An arginine in a loop of the target, a DUF4031 domain-containing protein from Vitreoscilla, lay between the heavy and light chains of the starting antibody Fv. All structures and binding outcomes described here came from computation, not experiment.

Target sequence: MTVWVDDMRIVKNGQDRCHLLADSWEEMHAFALQQLQLPKQRFHAASRLPHYDITWAERDRAIALGAILIHRRELVKKAHVLLAQKPFLTDEN

Starting Fv: VH: QVQLQQSGAELMNPGASVKISCKSTGYTFDLDLAEWVKQRPGHGLEWMGEIFPDVGVTNHNEKFKGKAIFTADASSNTAYMELSSLTSEDSAVYYCARRDMDDEGGAVYWGQGTLVTVSA VL: DVLMTQTPLSLPVSLGDQASISCRSSQTLRTFFNLLRIEWYLQKPGQSPKLLIYKVSNRASGVPDRVSGSGSGTDFTLKISRVEAEDLGVYYCFQYYLRTLTFGGGTKLEIK

Backbone model:
Amino acid sequence: MTVWVDDMRIVKNGQDRCHLLADSWEEMHAFALQQLQLPKQRFHAASRLPHYDITWAERDRAIALGAILIHRRELVKKAHVLLAQKPFLTDEN
Amino acid sequence: QVQLQQSGAELMNPGASVKISCKSTGYTFDLDLAEWVKQRPGHGLEWMGEIFPDVGVTNHNEKFKGKAIFTADASSNTAYMELSSLTSEDSAVYYCARRDMDDEGGAVYWGQGTLVTVSA
Amino acid sequence: DVLMTQTPLSLPVSLGDQASISCRSSQTLRTFFNLLRIEWYLQKPGQSPKLLIYKVSNRASGVPDRVSGSGSGTDFTLKISRVEAEDLGVYYCFQYYLRTLTFGGGTKLEIK
């Protein structure tokens, strides 16, 4: 039960960005929305590799809260573990 | 300019195996994804599976587990698909497609297709 | 298993007509953040497929404004407002949901 952040450097709006995901859908959303307090729009559900976009400042906060830094290539392995699970069902979106 | 070059057409005996290559040039993918698509003569497209060449992670259409093996050589930008125990059902054009998963999905590059013919 | 039902199988048109192609997914569940995604491809005779639409409604580079995608839930539509000769061929929808990726059966757009 681990939250993962990567080492990517994607510049958006003058800020360096990277990715966040976790071992389960429930853990990922709870960490991102509740602990890190990201806006819901940071979730990229349209990607073949679902994730949250975070800034490097947000990554530093995530690491301080217990997230583990990994290489961006390893993120693919974590995403495939996540995609093998059924998402947590909610109300109509 | 990105170009995907697939290996040439193959005429195969039943029961044999064939390995098809898909080499990309003209672009360095940040997070490379290679996909394989089957099209039998007169039929639609059928997604077979995918590989992330840099890490070797694969995902198969269940129908093709045991039929197709996906591998890659990241240093040469080449993805491979091996088909085993060939039958007439395997006679088709096989396409590779490549995309960069960091690009949000707006660009897909296709190979020219490889015709595999399995003799009766 | 996720099934994609694409209709019609054949769509005869005159040049200048509007064309509409439907794609329906058997996947009906609403999930957290809606993970169902649709792409549309055109394949001309003797050619590789070409991406037209990604993420339901976004046009790929070089695709004219007369081609549009829409839809939600399980029902998705590709529209061509004024058919030109270059639009003729077979159209495929492509769905991905988690690790399941599936093409529709195809729709041949042809001159009547």

Numbering is sequential along each chain. That arginine, target R48, formed salt bridges with heavy-chain E35 and E50. The heavy-chain CDR-H2 loop rested on the target helix bearing R73, V76 and H80, while the light-chain CDR-L1 loop covered target W25, F43 and A45. Each step was compared with the template, the best design up to that point.

## Step 1: heavy-chain M101G

Swapping in heavy-chain M101G, in CDR-H3, gave a much stronger predicted binder. The methionine had packed against target R48, whereas the glycine made backbone-to-backbone hydrogen bonds with target R48 and L49. Heavy-chain E104 also gained hydrogen bonds to the backbone of target A45 and A46. Removing the side chain probably let the two loops approach more closely. This variant became the template.

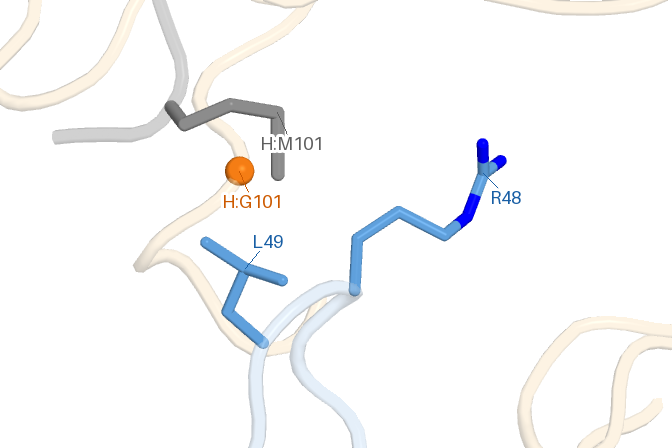
Heavy-chain M101G beside target R48 and L49, with the old side chain gray, the new one orange and target residues blue. Each close-up shows one of several predicted models, with close polar atoms joined by dashes; the text goes by what most predictions agree on, which may be fewer bonds.

## Step 2: heavy-chain L33V and R99K

Heavy-chain L33V (CDR-H1) and R99K (CDR-H3) together greatly weakened predicted binding. Both original residues had packed against target R48. The shorter valine only grazed it, and the lysine kept a positive charge nearby without the packing. A looser fit around the arginine may explain the loss.

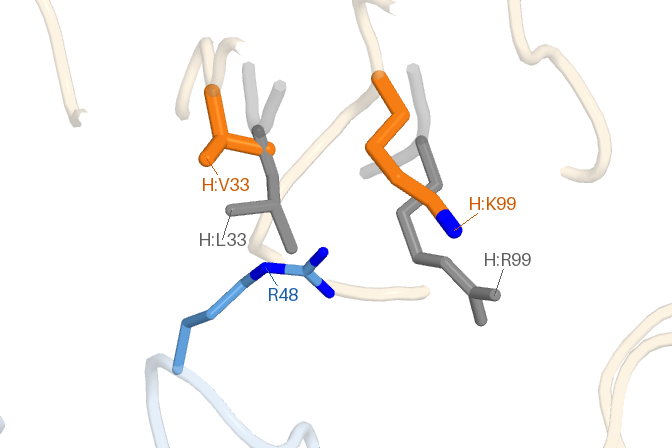
Heavy-chain L33V and R99K with target R48.

## Step 3: heavy-chain F52I

Predicted binding, given heavy-chain F52I in CDR-H2, dropped. The phenylalanine had lain against target L49 and H80, but the isoleucine reached only target V76. A branched aliphatic side chain seemed less able than a ring to span this surface.

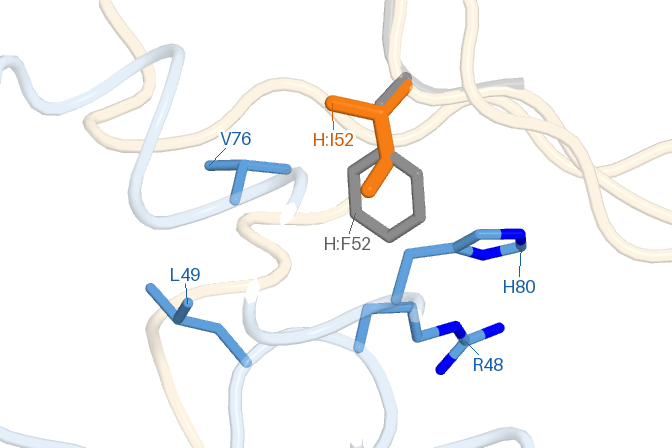
Heavy-chain F52I with target R48, L49, V76 and H80.

## Step 4: heavy-chain E35I and light-chain L35I

For modelled binding, heavy-chain E35I (CDR-H1) with light-chain L35I (CDR-L1) was harmful. The first substitution removed a salt bridge to target R48. The second replaced a leucine packed against target W25, F43, A45 and P50 with an isomer that made no stable contact. Either loss could have been responsible.

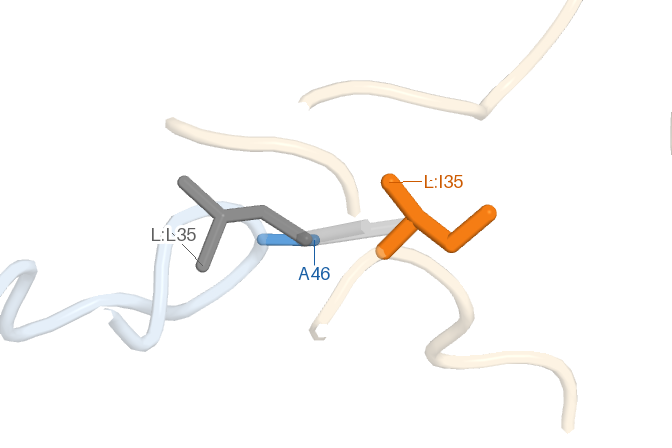
Light-chain L35I near target A46, with the old binder superimposed on the new pose.

## Step 5: heavy-chain G101F

Variant heavy-chain G101F showed a loss in computed affinity. The ring packed against target L49 and V76, but the glycine's backbone hydrogen bonds to target R48 and L49 disappeared. Added hydrophobic contact apparently did not make up for the close backbone approach.

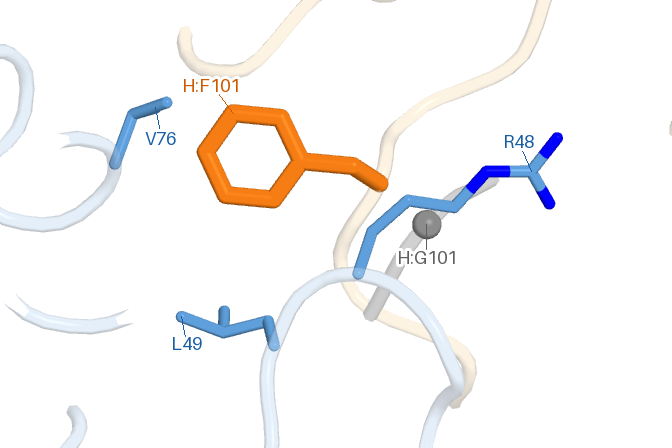
Heavy-chain G101F with target R48, L49 and V76.

## Step 6: heavy-chain V55L and D103W

Predicted binding with heavy-chain V55L (CDR-H2) and D103W (CDR-H3) worsened sharply. The valine had packed on target V76, and the aspartate had lightly touched target A46, S47 and R48. Both replacements were larger, so crowding was possible, but the variant could not be placed reliably and no contacts could explain the result.

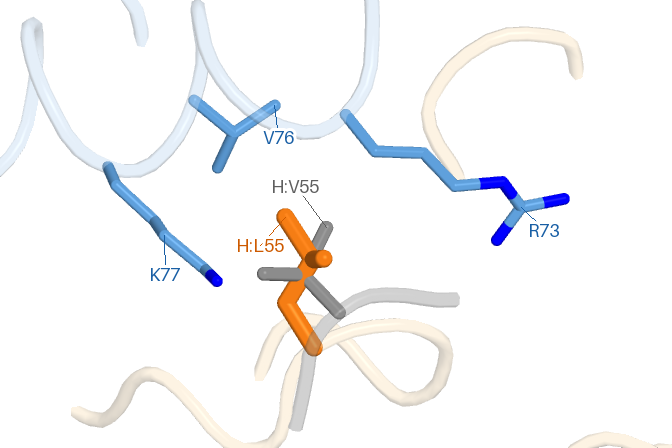
Heavy-chain V55L with target R73, V76 and K77.

## Step 7: heavy-chain G101R

With heavy-chain G101R swapped in, the Fv ended up a far weaker predicted binder. No trustworthy binding arrangement emerged. Like methionine and phenylalanine, arginine may have obstructed the backbone approach that glycine allowed, and its positive charge near target R48 could have added repulsion.

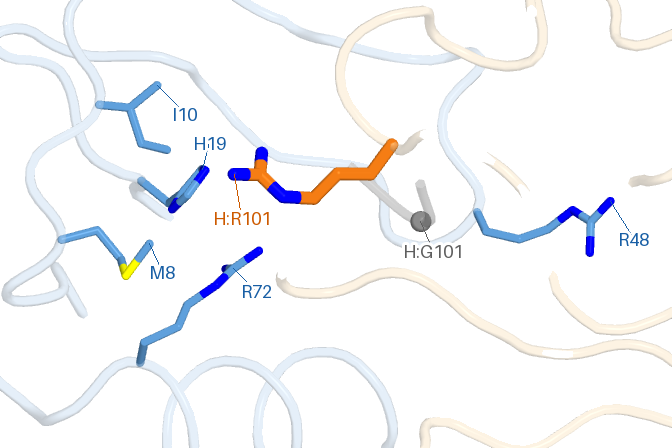
Heavy-chain G101R, superimposed on the earlier design's pose, with target M8, I10, H19, R48 and R72.

## Step 8: heavy-chain L33Y and light-chain R37Y

Heavy-chain L33Y and light-chain R37Y (CDR-L1) substantially weakened modelled binding. The heavy-chain tyrosine still packed on target R48. The light-chain tyrosine kept the arginine's contact with target A45 and hydrogen-bonded to its backbone, but lost target A46, as did light-chain K55. These modest changes did not readily explain so large a decline.

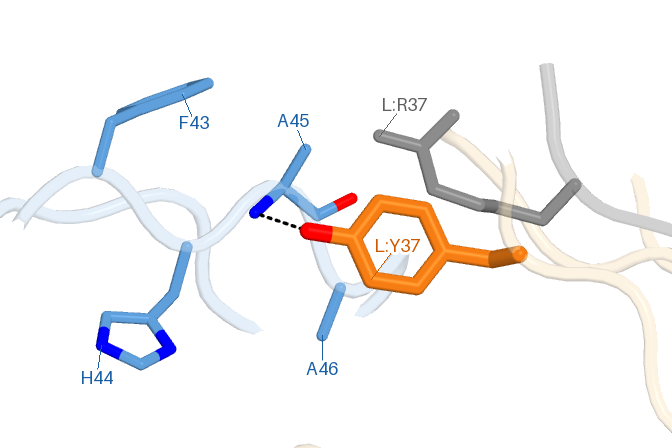
Light-chain R37Y with target F43, H44, A45 and A46.

## Step 9: heavy-chain E104G and light-chain T31S

Given heavy-chain E104G (CDR-H3) and light-chain T31S (CDR-L1), computed binding fell. The glutamate had packed on target H44 and A46 and hydrogen-bonded to the backbone of target A45 and A46, whereas glycine merely brushed the loop. Light-chain position 31 made only marginal contact before and after, so the missing glutamate was the likelier, though unproven, cause.

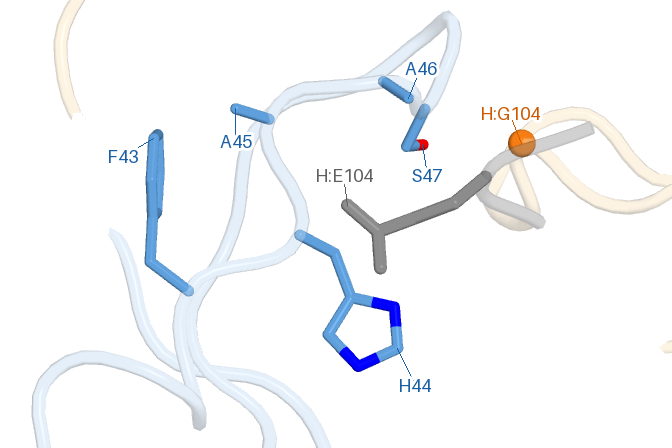
Heavy-chain E104G with target F43, H44, A45, A46 and S47.

## Step 10: heavy-chain E104R and light-chain K55Y

The combination of heavy-chain E104R and light-chain K55Y (CDR-L2) was detrimental to predicted binding. The Fv shifted on the target, and the arginine packed on target I10 in place of the glutamate's hydrogen bonds. The tyrosine lost the lysine's contact with target A46. As in step 9, a weaker hold on this loop was a plausible explanation.

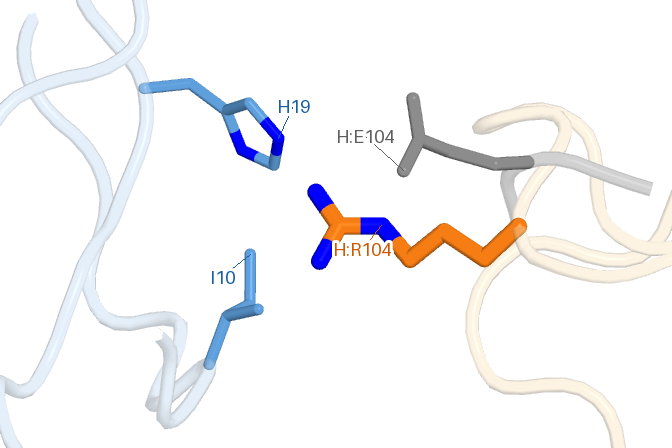
Heavy-chain E104R with target I10 and H19, the old binder superimposed on the new pose.

## Step 11: heavy-chain F52Y and D54E

The variant with heavy-chain F52Y and D54E, both in CDR-H2, showed a gain in predicted affinity. The tyrosine retained packing on target L49 and H80 and added target V76. The aspartate had made a backbone hydrogen bond with target R73, while the longer glutamate formed a salt bridge with target R72. Either could have helped, and both entered the template.

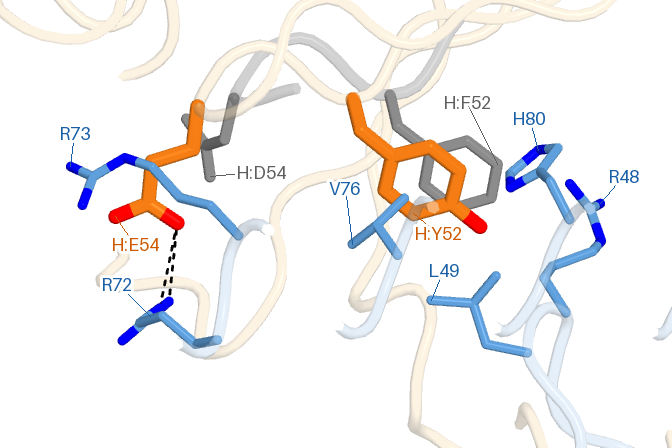
Heavy-chain F52Y and D54E with target R48, L49, R72, R73, V76 and H80.

## Step 12: heavy-chain E35Y

Modelled binding with heavy-chain E35Y worsened greatly. The salt bridge to target R48 gave way to a glancing contact, and heavy-chain R99 stopped packing on that arginine. Together with step 4, this suggested that the position needed a negative charge.

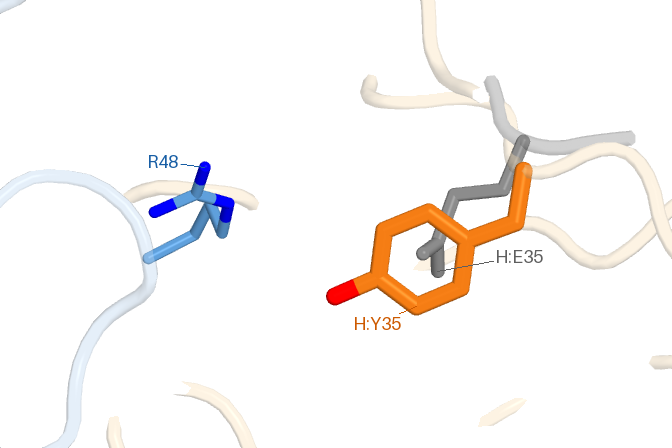
Heavy-chain E35Y with target R48.

## Step 13: heavy-chain D30I and light-chain R99L

Introducing heavy-chain D30I (CDR-H1) and light-chain R99L (CDR-L3) produced a stronger predicted binder. The isoleucine preserved the aspartate's packing on target I10 and its backbone hydrogen bond with target R72. The leucine packed on target H80 and L83, where the arginine had met L83 and A84. Both substitutions removed a charge beside a nonpolar target residue, which may have made burial easier. Although heavy-chain G101 lost its backbone bond with target R48, this variant became the template.

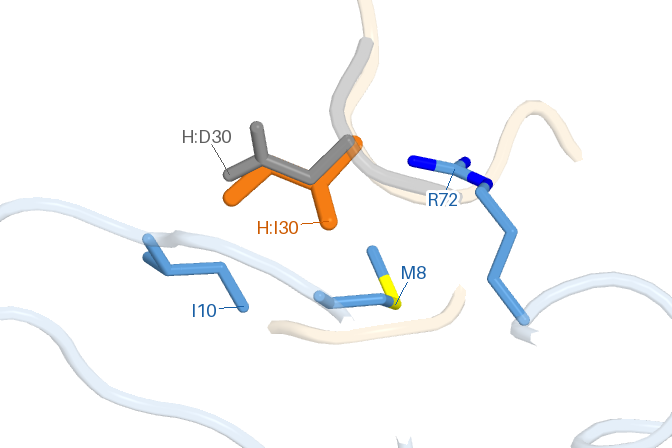
Heavy-chain D30I with target M8, I10 and R72.

## Step 14: heavy-chain L33Y and light-chain F33T

Heavy-chain L33Y with light-chain F33T (CDR-L1) markedly weakened computed binding. The light-chain phenylalanine had packed on target H29, K40 and F43, a patch that the small threonine scarcely reached. The heavy-chain tyrosine still lay against target R48, but the salt bridge from heavy-chain E35 was lost. Either change could have mattered.

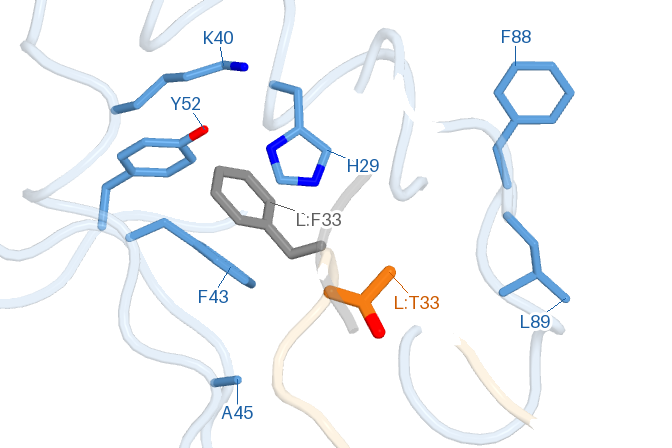
Light-chain F33T with target H29, K40, F43, A45, Y52, F88 and L89.

## Step 15: heavy-chain Y52F and light-chain Y96L

Predicted binding, given heavy-chain Y52F and light-chain Y96L (CDR-L3), dropped steeply. The phenylalanine kept target V76 but lost L49. The light-chain tyrosine had hydrogen-bonded to the backbone of target A46 and packed on R48, and leucine did neither. The heavy-chain E35 salt bridge also disappeared. Since earlier templates had tolerated heavy-chain F52, the light-chain substitution was the stronger suspect.

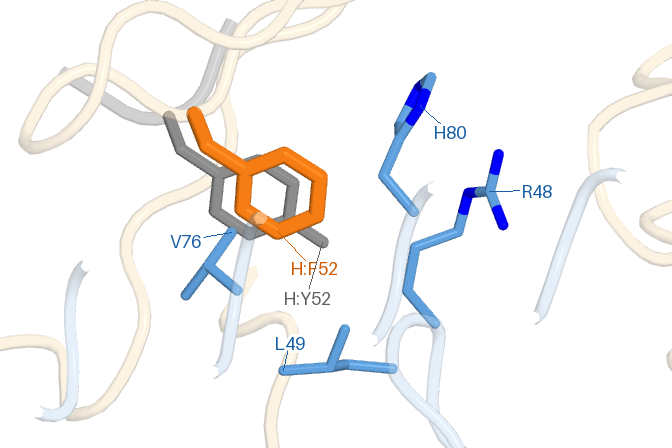
Heavy-chain Y52F with target R48, L49, V76 and H80.

## Step 16: light-chain F33W and L99V

For predicted binding, light-chain F33W with L99V was very harmful. The tryptophan kept the phenylalanine's contacts and added target L33, while the shorter valine held target L83 but lost H80. Heavy-chain Y52 and V57 also lost target V76. The contacts did not clearly account for the size of the decline.

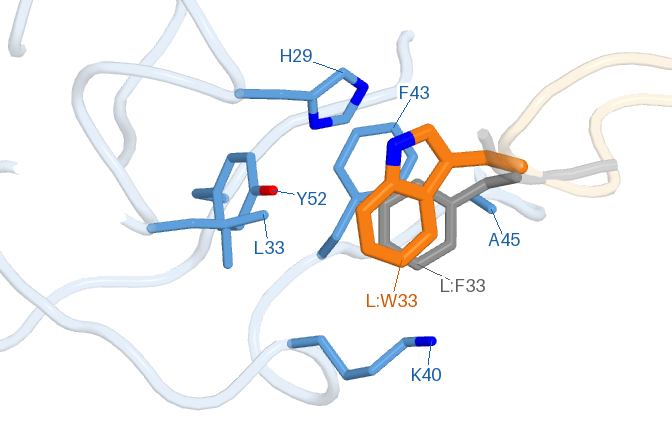
Light-chain F33W with target H29, L33, K40, F43, A45 and Y52.

## Step 17: heavy-chain L33K

Variant heavy-chain L33K showed a large loss in modelled affinity. Leucine packing on target R48 was replaced by a nearby positive charge, which probably repelled the arginine. Valine and tyrosine had also fared poorly here, though only alongside other substitutions, so leucine's size and neutrality may both have mattered.

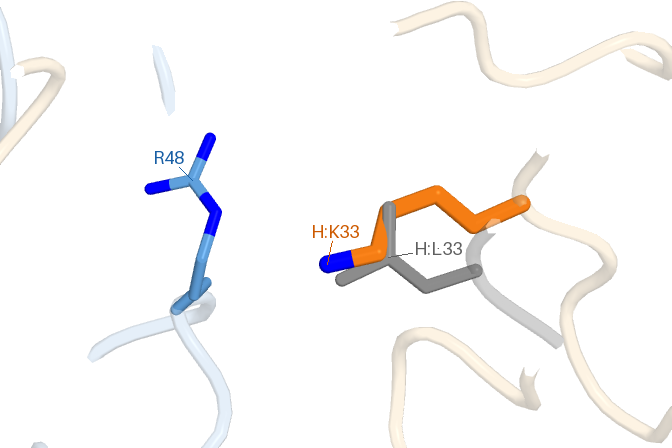
Heavy-chain L33K with target R48.

## Step 18: heavy-chain Y52D and V57Q

Computed binding with heavy-chain Y52D and V57Q, both in CDR-H2, worsened severely. The original pair had covered target L49, V76, K77 and H80. Both polar replacements contacted only H80, the aspartate with a hydrogen bond, and the Fv shifted. Loss of nonpolar packing on target L49 and V76 was a likely cause.

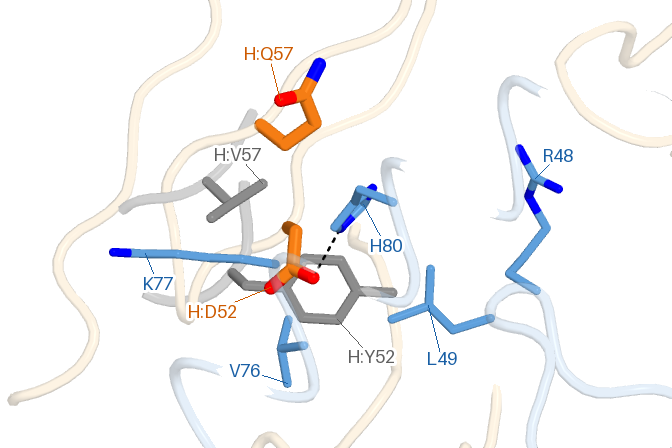
Heavy-chain Y52D and V57Q with target R48, L49, V76, K77 and H80.

## Final design and target preferences

The best design was the template from step 13, carrying heavy-chain D30I, F52Y, D54E and M101G and light-chain R99L. It was predicted to bind far better than the starting Fv, with a confidently modelled interface.

Final Fv: VH: QVQLQQSGAELMNPGASVKISCKSTGYTFILDLAEWVKQRPGHGLEWMGEIYPEVGVTNHNEKFKGKAIFTADASSNTAYMELSSLTSEDSAVYYCARRDGDDEGGAVYWGQGTLVTVSA VL: DVLMTQTPLSLPVSLGDQASISCRSSQTLRTFFNLLRIEWYLQKPGQSPKLLIYKVSNRASGVPDRVSGSGSGTDFTLKISRVEAEDLGVYYCFQYYLLTLTFGGGTKLEIK

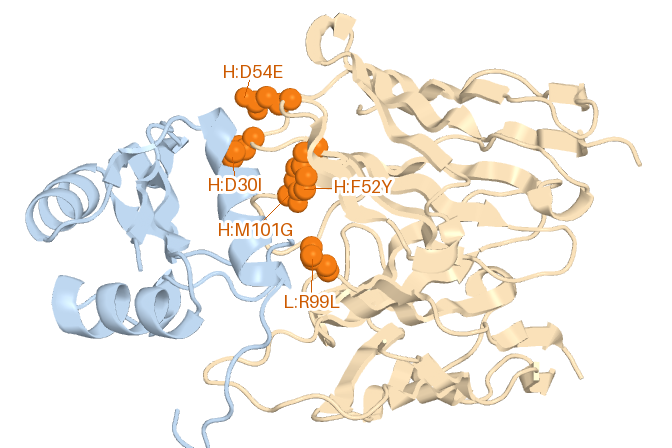
The final complex, with the target pale blue, the binder pale orange and side chains that differ from the start shown as orange spheres.

The predictions favored enclosing target R48 with the acidic heavy-chain E35 and E50 and with packing from heavy-chain L33 and light-chain Y96. The surrounding target loop was best met by glycine at heavy-chain position 101, which finally bonded to target S47, and by hydrogen bonds to its backbone from heavy-chain E104 and light-chain Y96.

On the flanks, where the evidence came mostly from paired substitutions, the predictions favored an aromatic ring at heavy-chain position 52 over target L49 and V76, valines at heavy-chain positions 55 and 57, and heavy-chain E54 opposite target R72. Nonpolar side chains appeared to suit target I10 (heavy-chain I30), L83 (light-chain L99) and F43 (light-chain F33 and L35). The predictions disfavored bulk at heavy-chain position 101, added positive charge or lost acidity around target R48, and small or polar replacements over the nonpolar patches.